# Side-chain replacements in a minibinder for a Paraburkholderia ASCH domain

The target was an ASCH domain-containing protein from Paraburkholderia.

Target sequence: MTGDKEQSGARTVATRDRGGPYVLTLRLKRVYFEDISCGNKPWEYRLATGYWRKRIEGRHFDYVLLTLGYPARSEQDLHMLKPWRGYIEQQLLHPHFGDDEVHVFAVNVTAPTLPLHVLYNDLTRA

Starting binder: MDRFQRRMLRRQEGLNDRQIRFADRNMNSDYATFKRRLRRRFGGFSRRNIQAIFLFVKFGFDGF

Predicted starting complex, target first:
């Protein structure tokens, strides 16, 4: 199951790579982007709000695309493309929130970074 | 706070302009103070909503 969408503008098996590639794009502050890039941060967190639940829970992705802020596509070094390795929904304590637990989606970002052309090749093969 | 943060507070967290201005005035507070002030001024925010608002206000992004 590569996703829940049918993409076919064409009619036949020849364009059968429907529903993909499915990418979750996460925008990061510099410190977190850098920590993931150097291997010091295995999880990228999002609060399990209605907004993020709708985007993450029960969905399949082929890749997660991490960006430093909102870069132009030409700023390739500000992008990290990784295979999707899933997420965990959990409660944790984090210094940003003092003694309050936070309920998060923890996205696994430990996979090796892929060259960006992997994504663009997949998009053009659709 | 900048225009992007204001837009995200409206779109993702449903804040009105009064709530956004209040959040802006308190953006340099730590989390505990921010939570207490926001709840005192505007009832009806859940803990999770306050946490999301705090992230946008304090850090400009909704991840960590």
């Amino acid at each position: 199951m590569t996703g829940d969408k049918e993409q076919s503008g064409a009619r036949t098996v020849a364009t059968r790579d429907r529903g993909g590639p499915y990418v979750l794009t996460l925008r990061l502050k510099r410190v977190y982007f850098e920590d993931i890039s150097c291997g010091n941060k295995p999880w990228e967190y999002r609060l399990a709000t209605g907004y993020w639940r709708k985007r993450i829970e029960g969905r399949h992705f082929d890749y997660v695309l991490l960006t430093l802020g909102y870069p132009a596509r030409s700023e390739q070094d500000l992008h990290m493309l990784k295979p999707w390795r899933g997420y965990i929904e959990q409660q944790l304590l984090h210094p940003h929130f003092g003694d309050d637990e936070v309920h998060v989606f923890a996205v696994n970002v430990t996979a090796p970074t892929l060259p960006l052309h992997v994504l663009y090749n997949d998009l053009t093969r659709a | 706070m900048d225009r992007f943060q204001r837009r995200m507070l409206r779109r993702q967290e449903g804040l009105n302009d009064r709530q956004i201005r209040f959040a802006d005035r308190n953006m340099n507070s730590d989390y505990a103070t921010f939570k207490r002030r926001l709840r005192r001024r505007f009832g009806g925010f859940s803990r999770r909503n306050i946490q999301a608002i705090f992230l946008f206000v304090k850090f400009g992004f909704d991840g960590f």

All structures and binding effects described here were computed, and none was measured.

## Variant 1: F4L

The predicted outcome for F4L was essentially no change in affinity. F4, in the binder's first helix, rested against target Y70, and leucine did the same, suggesting that this contact did not need an aromatic ring. The starting design remained the template, the best design so far and the one on which the next variant was built.

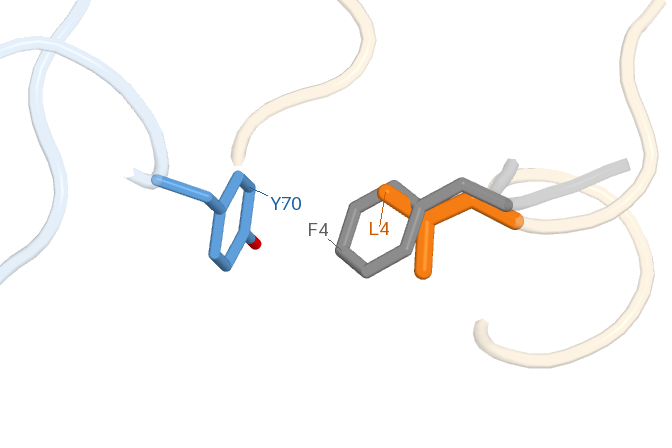
F4L beside target Y70, with the old side chain in gray, the new one in orange and the target's residues in blue. Each close-up shows one of several predicted models, with close polar atoms joined by dashes; the text follows the consensus of the predictions, so the two can differ.

## Variant 2: F4Y/Y31F/F61L

I'd call F4Y/Y31F/F61L neutral for predicted binding. On the binder, Y4 added a hydrogen bond to target Y70, while F31 in helix 3 stayed against target F97 and D100 but lacked the hydroxyl that had bonded to D100. In the tail loop, F61 had lain across target R27, L28, K29, G69 and Y70, whereas leucine reached only K29 and Y32. Gains and losses may have cancelled, and the template stayed.

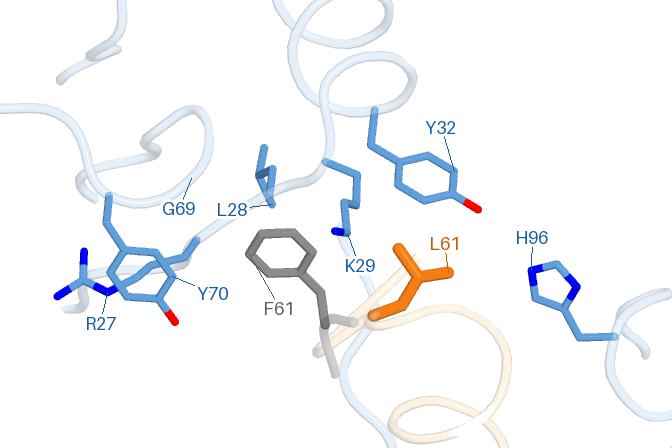
F61L among target R27, L28, K29, Y32, G69, Y70 and H96.

## Variant 3: F4M

With F4M, the binder was predicted to hold the target about as tightly as the template did. Methionine made no lasting contact with the target, so the packing against target Y70 disappeared at no apparent cost. Binder position 4 probably contributed little, and the template kept its phenylalanine.

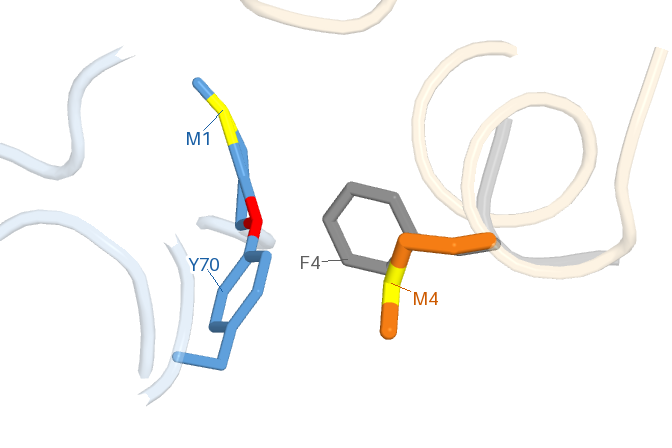
F4M with target M1 and Y70.

## Variant 4: Y31F/R47F/D62Y

For Y31F/R47F/D62Y, the predicted outcome was a loss of affinity. Binder F31 again gave up the hydrogen bond to target D100, and F47 in helix 4 touched D100 as arginine had, though without a complementary charge. In the tail, D62 had formed a salt bridge with target R46 and a hydrogen bond with W52, while tyrosine merely leaned on W52. The missing polar interactions were a plausible cause, but no single replacement could be blamed. None was kept.

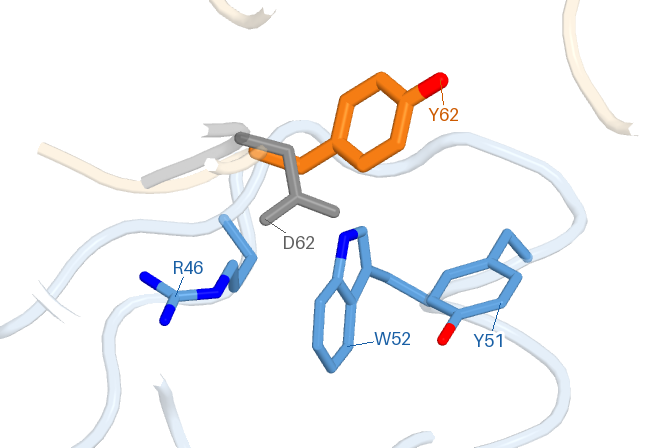
D62Y near target R46, Y51 and W52.

## Variant 5: F64Y

I'd call F64Y a heavy loser in predicted binding. F64, the binder's last residue, sat in a pocket lined by target Y32, Y45, L47, H94, H96, F97 and V104, with its backbone hydrogen-bonded to K41 and Y45. Tyrosine preserved those bonds and reached target L92, but lost L47, H96, F97 and V104. The pocket seemed to accommodate the extra hydroxyl poorly, and F64 stayed.

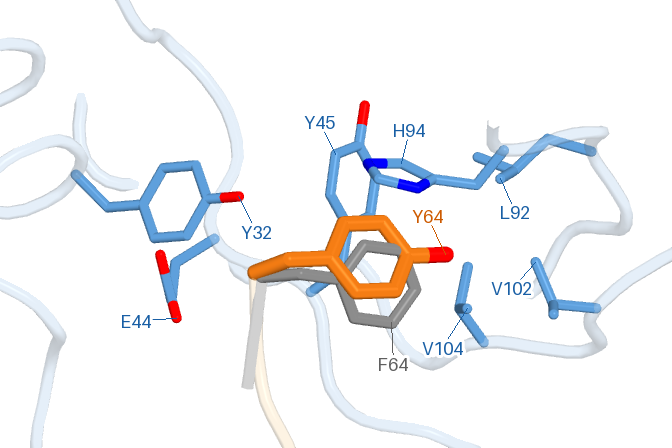
F64Y among target Y32, Y45, L92, H94, V102 and V104.

## Variant 6: F64Q

F64Q gave a binder modelled as looser than the template. Glutamine retained the backbone bonds to target K41 and Y45 and added a hydrogen bond to Y32, but the ring's packing was gone, and binder F61 slipped off target G69. A new polar bond apparently could not make up for leaving the pocket unfilled, so the template was unchanged.

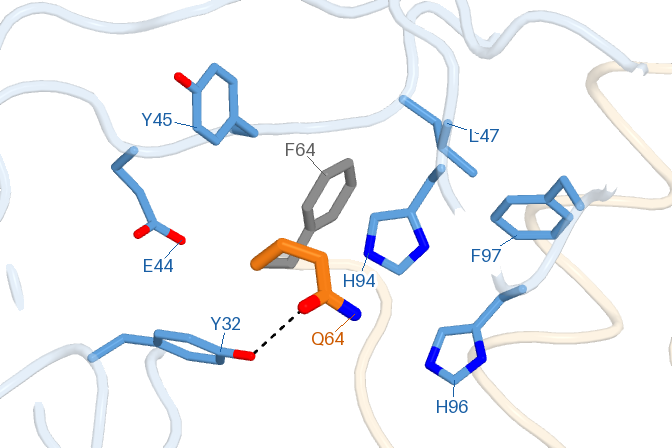
F64Q with target Y32, Y45, L47, H94, H96 and F97.

## Variant 7: G63D

The predicted outcome for G63D was a gain of affinity. This glycine in the binder's tail had only brushed target Y32, E44, Y45 and R46. Aspartate settled against target L28, K29 and Y32, forming a salt bridge with K29 as well as hydrogen bonds involving the backbone. Binder Q51 also gained contact with target L47.

Fastening the tail to K29 seemed to outweigh any repulsion from nearby target E44. This variant became the template.

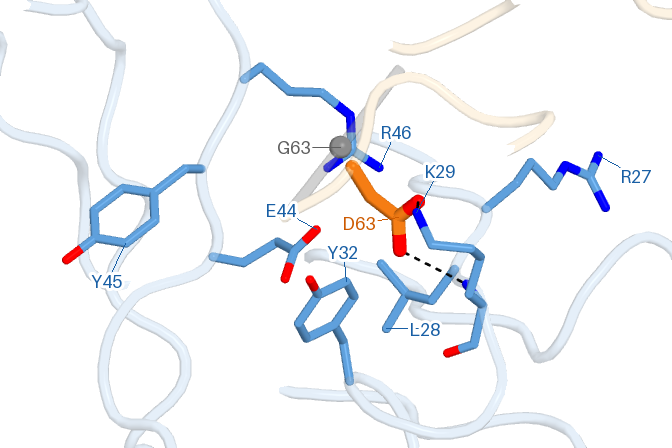
G63D among target L28, K29, Y32, E44, Y45 and R46.

## Variant 8: Q12F/F54K/D62S

I'd call Q12F/F54K/D62S a major setback for predicted binding. In the template, binder Q12 in helix 1 touched target Y51, F54 in helix 4 lay against target F97, and D62 engaged target R46 and W52. The variant could not be placed reliably on the target, so its contacts offered no explanation. Putting a charge beside F97 or removing one beside R46 might each have hurt. The variant was dropped.

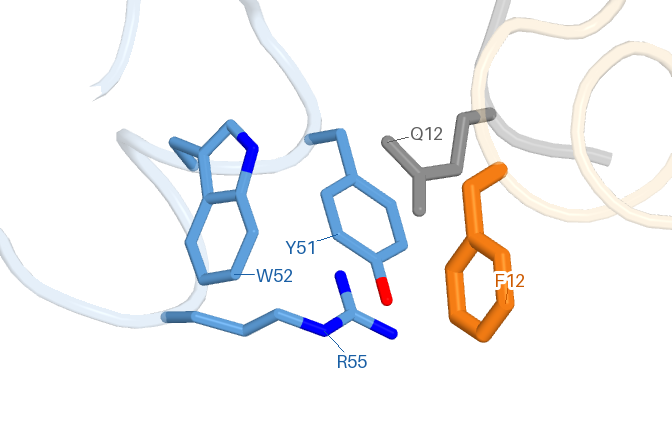
Q12F near target Y51, W52 and R55, with the variant laid onto the earlier design's pose.

## Variant 9: R48V

R48V produced a binder predicted to be tighter than the template. From helix 4, binder R48 had hydrogen-bonded to target H103 and the backbone of A48, but it also brought positive charge close to target R53. Valine gave up those bonds and nestled against target L47 and T49. Relief of charge repulsion, together with compact nonpolar packing, may explain the gain. V48 joined D63 in the template.

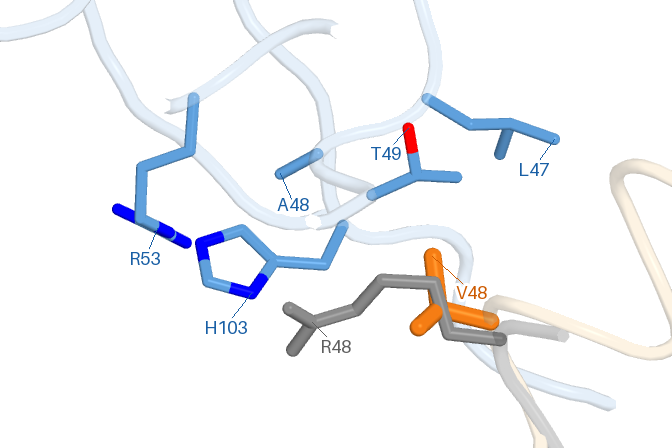
R48V with target L47, A48, T49, R53 and H103.

## Variant 10: D63E

For D63E, the prediction was reduced affinity. Glutamate still touched target L28, K29 and Y32, but its salt bridge went to R46 instead of K29, and its own backbone no longer bonded to K29. Binder F59 picked up a backbone bond to that lysine, while binder F61 lost target R27 and F64 lost target Y32. The charge was the same, so the extra methylene probably disturbed the fit of the tail. D63 stayed.

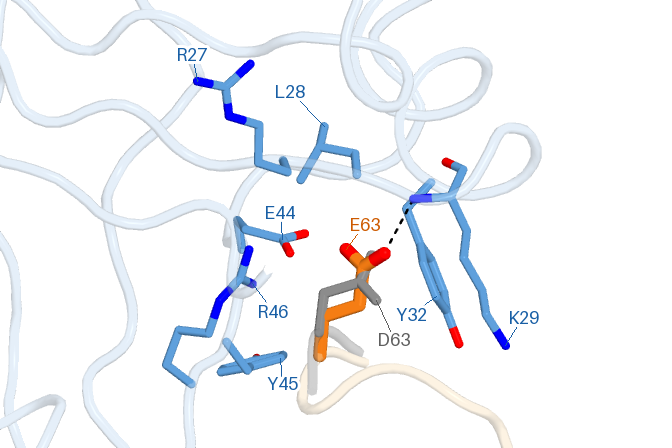
D63E among target R27, L28, K29, Y32, E44 and R46.

## Variant 11: Q12I/L55V/D62Y

I'd call Q12I/L55V/D62Y a loser by a wide margin in predicted binding. Binder Q12 had touched target Y51, L55 in helix 4 had reached target L47 and F97, and D62 had paired with target R46. No dependable bound arrangement emerged, leaving the cause open. Valine may have been too short for that hydrophobic patch, and tyrosine could not supply aspartate's charge. The template was retained.

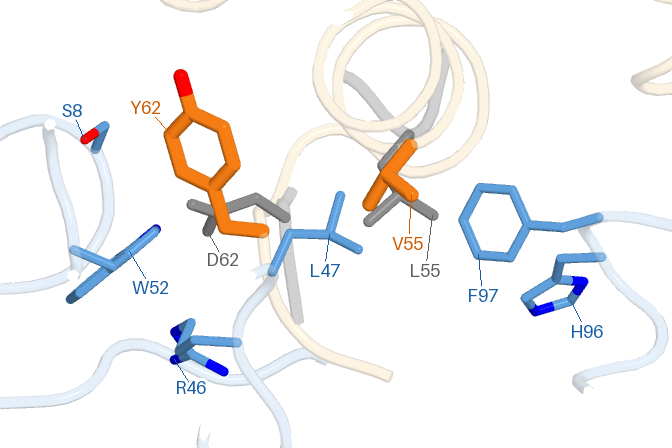
D62Y and L55V with target R46, L47, W52, H96 and F97.

## Variant 12: E13Y/K35N/D62W

With E13Y/K35N/D62W, the binder was modelled as much looser than the template. Y13 in helix 1 made fuller contact with target T49 than glutamate had. However, N35 in helix 3 lost lysine's salt bridge to target D100, and W62 only grazed target R46 and W52, which aspartate had bonded to. Binder V48 and Q51 also lost target L47. The broken charge pairs were likely contributors, though their effects could not be separated. Nothing was carried forward.

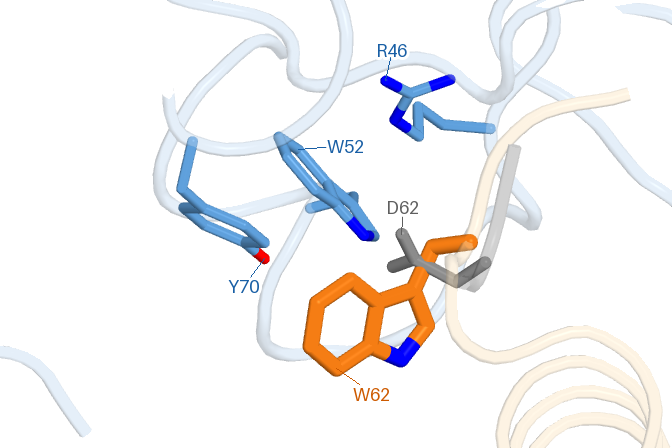
D62W near target R46, W52 and Y70.

## Variant 13: V48I/L55E/F64A

The predicted outcome for V48I/L55E/F64A was a large loss of affinity. All the replaced binder residues had touched target L47, with L55 also meeting target F97 and F64 filling the pocket. The variant's position on the target was too uncertain to read new contacts. Alanine would leave the pocket largely empty and glutamate would put a charge on a greasy surface, so the result said little about isoleucine at 48. The template stood.

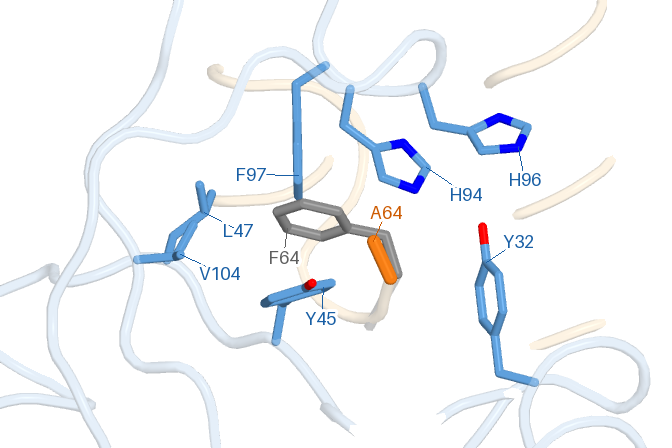
F64A with target Y32, Y45, L47, H94, H96, F97 and V104.

## Variant 14: M8Q/E13L/R47Q

I'd call M8Q/E13L/R47Q a winner for predicted binding. In helix 1, binder M8 had only skimmed target Y70, and Q8 made no persistent contact. L13 rested against target T49, which glutamate had scarcely reached. In helix 4, Q47 stayed beside target D100 but traded the salt bridge that arginine made in the template for a hydrogen bond to the backbone of target E101.

Either the added packing or the new bond could have helped, but neither was tested alone. All three replacements entered the template.

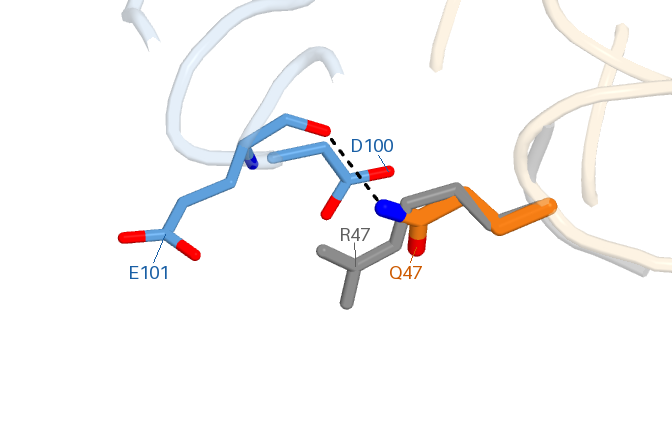
R47Q beside target D100 and E101.

## Variant 15: L13D/N49D/D63L

L13D/N49D/D63L made a binder predicted to be far looser than the template. D13 gave up leucine's packing against target T49, and D49 in helix 4 remained as peripheral as asparagine had been. L63 touched target Y32 and R46 but lost every link to K29, while binder F61 came away from target R27 and L28. Losing the K29 attachment fitted the earlier results at position 63, although the other replacements may have shared the blame. The variant was set aside.

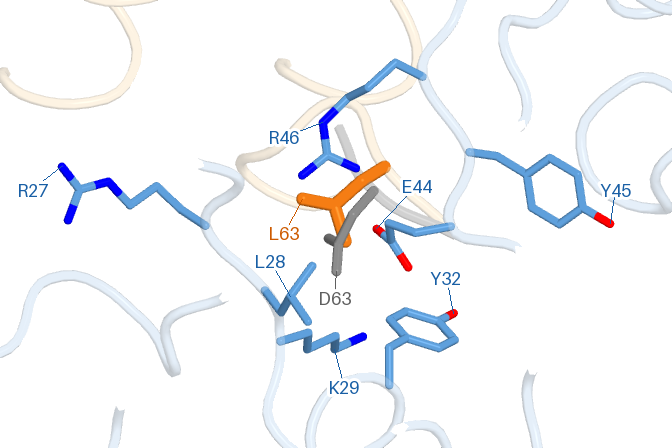
D63L among target R27, L28, K29, Y32, E44 and R46.

## Variant 16: Q51L

For Q51L, the computed outcome was a steep drop in affinity. Binder Q51, in helix 4, lay against target L47 and F97 while hydrogen-bonding to the backbone of E101. Leucine kept the packing and added target V102, but could not form that bond. New contacts from binder R11 to target Y51 and from binder Q12 to target W52 did not rescue it. The amide appeared to matter more than extra hydrophobic surface, and Q51 stayed.

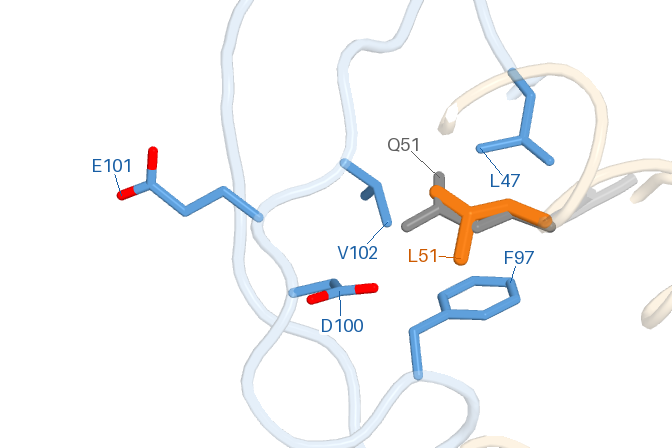
Q51L with target L47, F97, D100, E101 and V102.

## Variant 17: F64Y

I'd call F64Y, tried here on the newer template, a loser for predicted binding. Tyrosine only skirted target Y45 and R46, losing both the pocket contacts and the backbone bonds to K41 and Y45. Binder F61 and D63 also loosened their hold on target L28 and K29, respectively. The geometry differed from variant 5, but both suggested a pocket ill suited to the hydroxyl. Phenylalanine was kept.

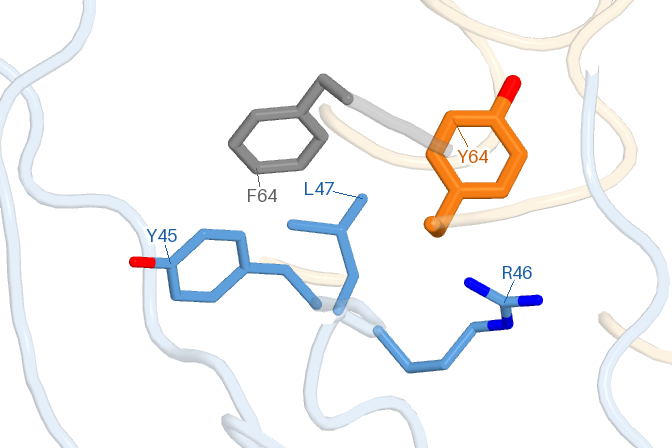
F64Y near target Y45, R46 and L47, with the old binder laid onto the new pose.

## Variant 18: F64H

F64H yielded a binder expected to be weaker than the template. Of the pocket residues, histidine held on to only target L47, and the backbone bonds to K41 and Y45 vanished. Binder F61 also lost target R27 and L28. A smaller, more polar ring seemed unable to seat the tail as phenylalanine did, so the template remained.

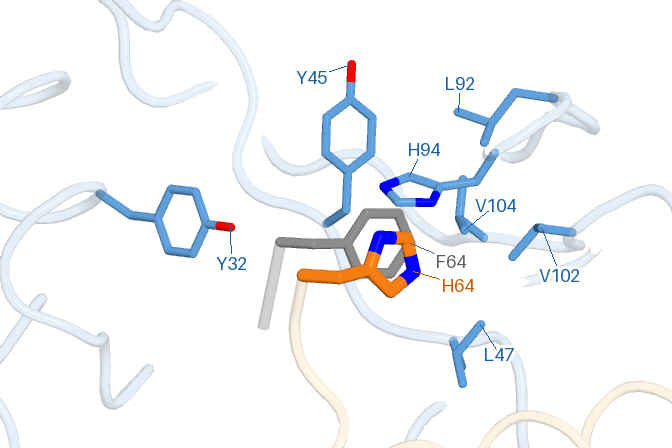
F64H with target Y32, Y45, L47, H94, V102 and V104.

## Variant 19: K35R

The predicted outcome for K35R was no appreciable change in affinity. Arginine preserved the salt bridge from helix 3 to target D100. Binder Y31 lost its hydrogen bond to D100, while binder Q12 gained one to target W52. Either positive side chain appeared to serve, and the template kept lysine.

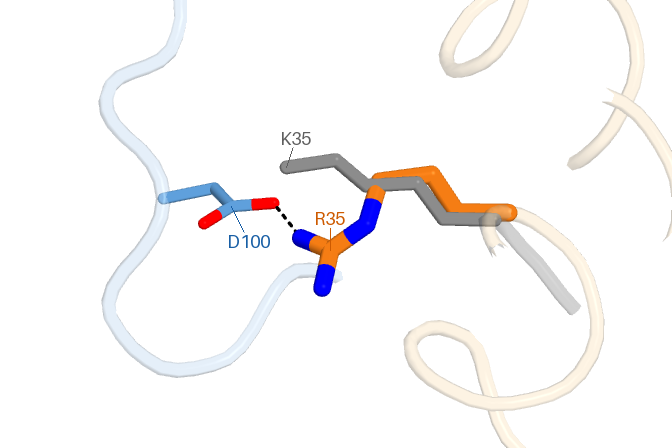
K35R beside target D100.

## What this target wants from a binder

The best design was variant 14, carrying M8Q/E13L/R47Q/R48V/G63D. It was predicted to bind far better than the starting design, and its interface was modelled with confidence.

Final binder: MDRFQRRQLRRQLGLNDRQIRFADRNMNSDYATFKRRLRRRFGGFSQVNIQAIFLFVKFGFDDF

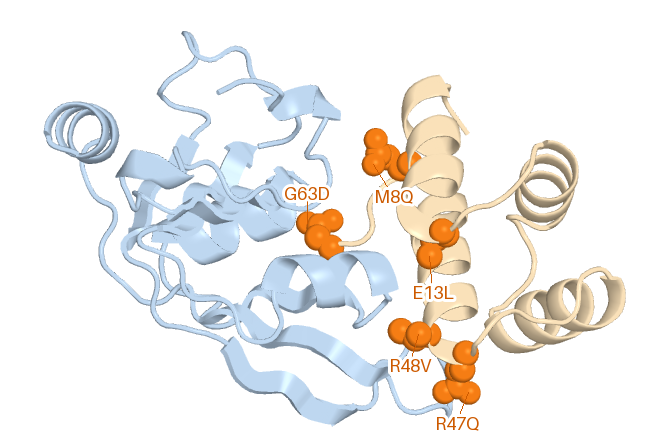
The whole final complex, with the target in pale blue, the binder in pale orange and the side chains that differ from the start as orange spheres.

In the binder's tail, the predictions favored phenylalanine at 64, filling the pocket of target Y32, Y45, L47, H94, V102 and V104 while its backbone bonded to K41 and Y45. Tyrosine, glutamine and histidine each did worse. Position 63 favored a short acidic side chain paired with target K29, with aspartate beating both glycine and glutamate. Aspartate at 62 also looked worth keeping, though it was only ever replaced alongside other residues and retained just its hydrogen bond to target W52 in the final model.

On helix 4, the predictions favored glutamine at 51, bonded to the backbone of target E101, and a compact nonpolar residue at 48, against target L47 and T49. Binder F54 and L55 covered target F97, while lysine or arginine at 35 in helix 3 paired with target D100. Binder L13 and Q47 had support only as part of a group, and position 4 tolerated everything tried.

The predictions argued against a polar side chain in the F64 pocket, a longer acid at binder position 63, arginine at 48 near target R53, and exchanging the hydrogen bond of binder Q51 for more hydrophobic contact.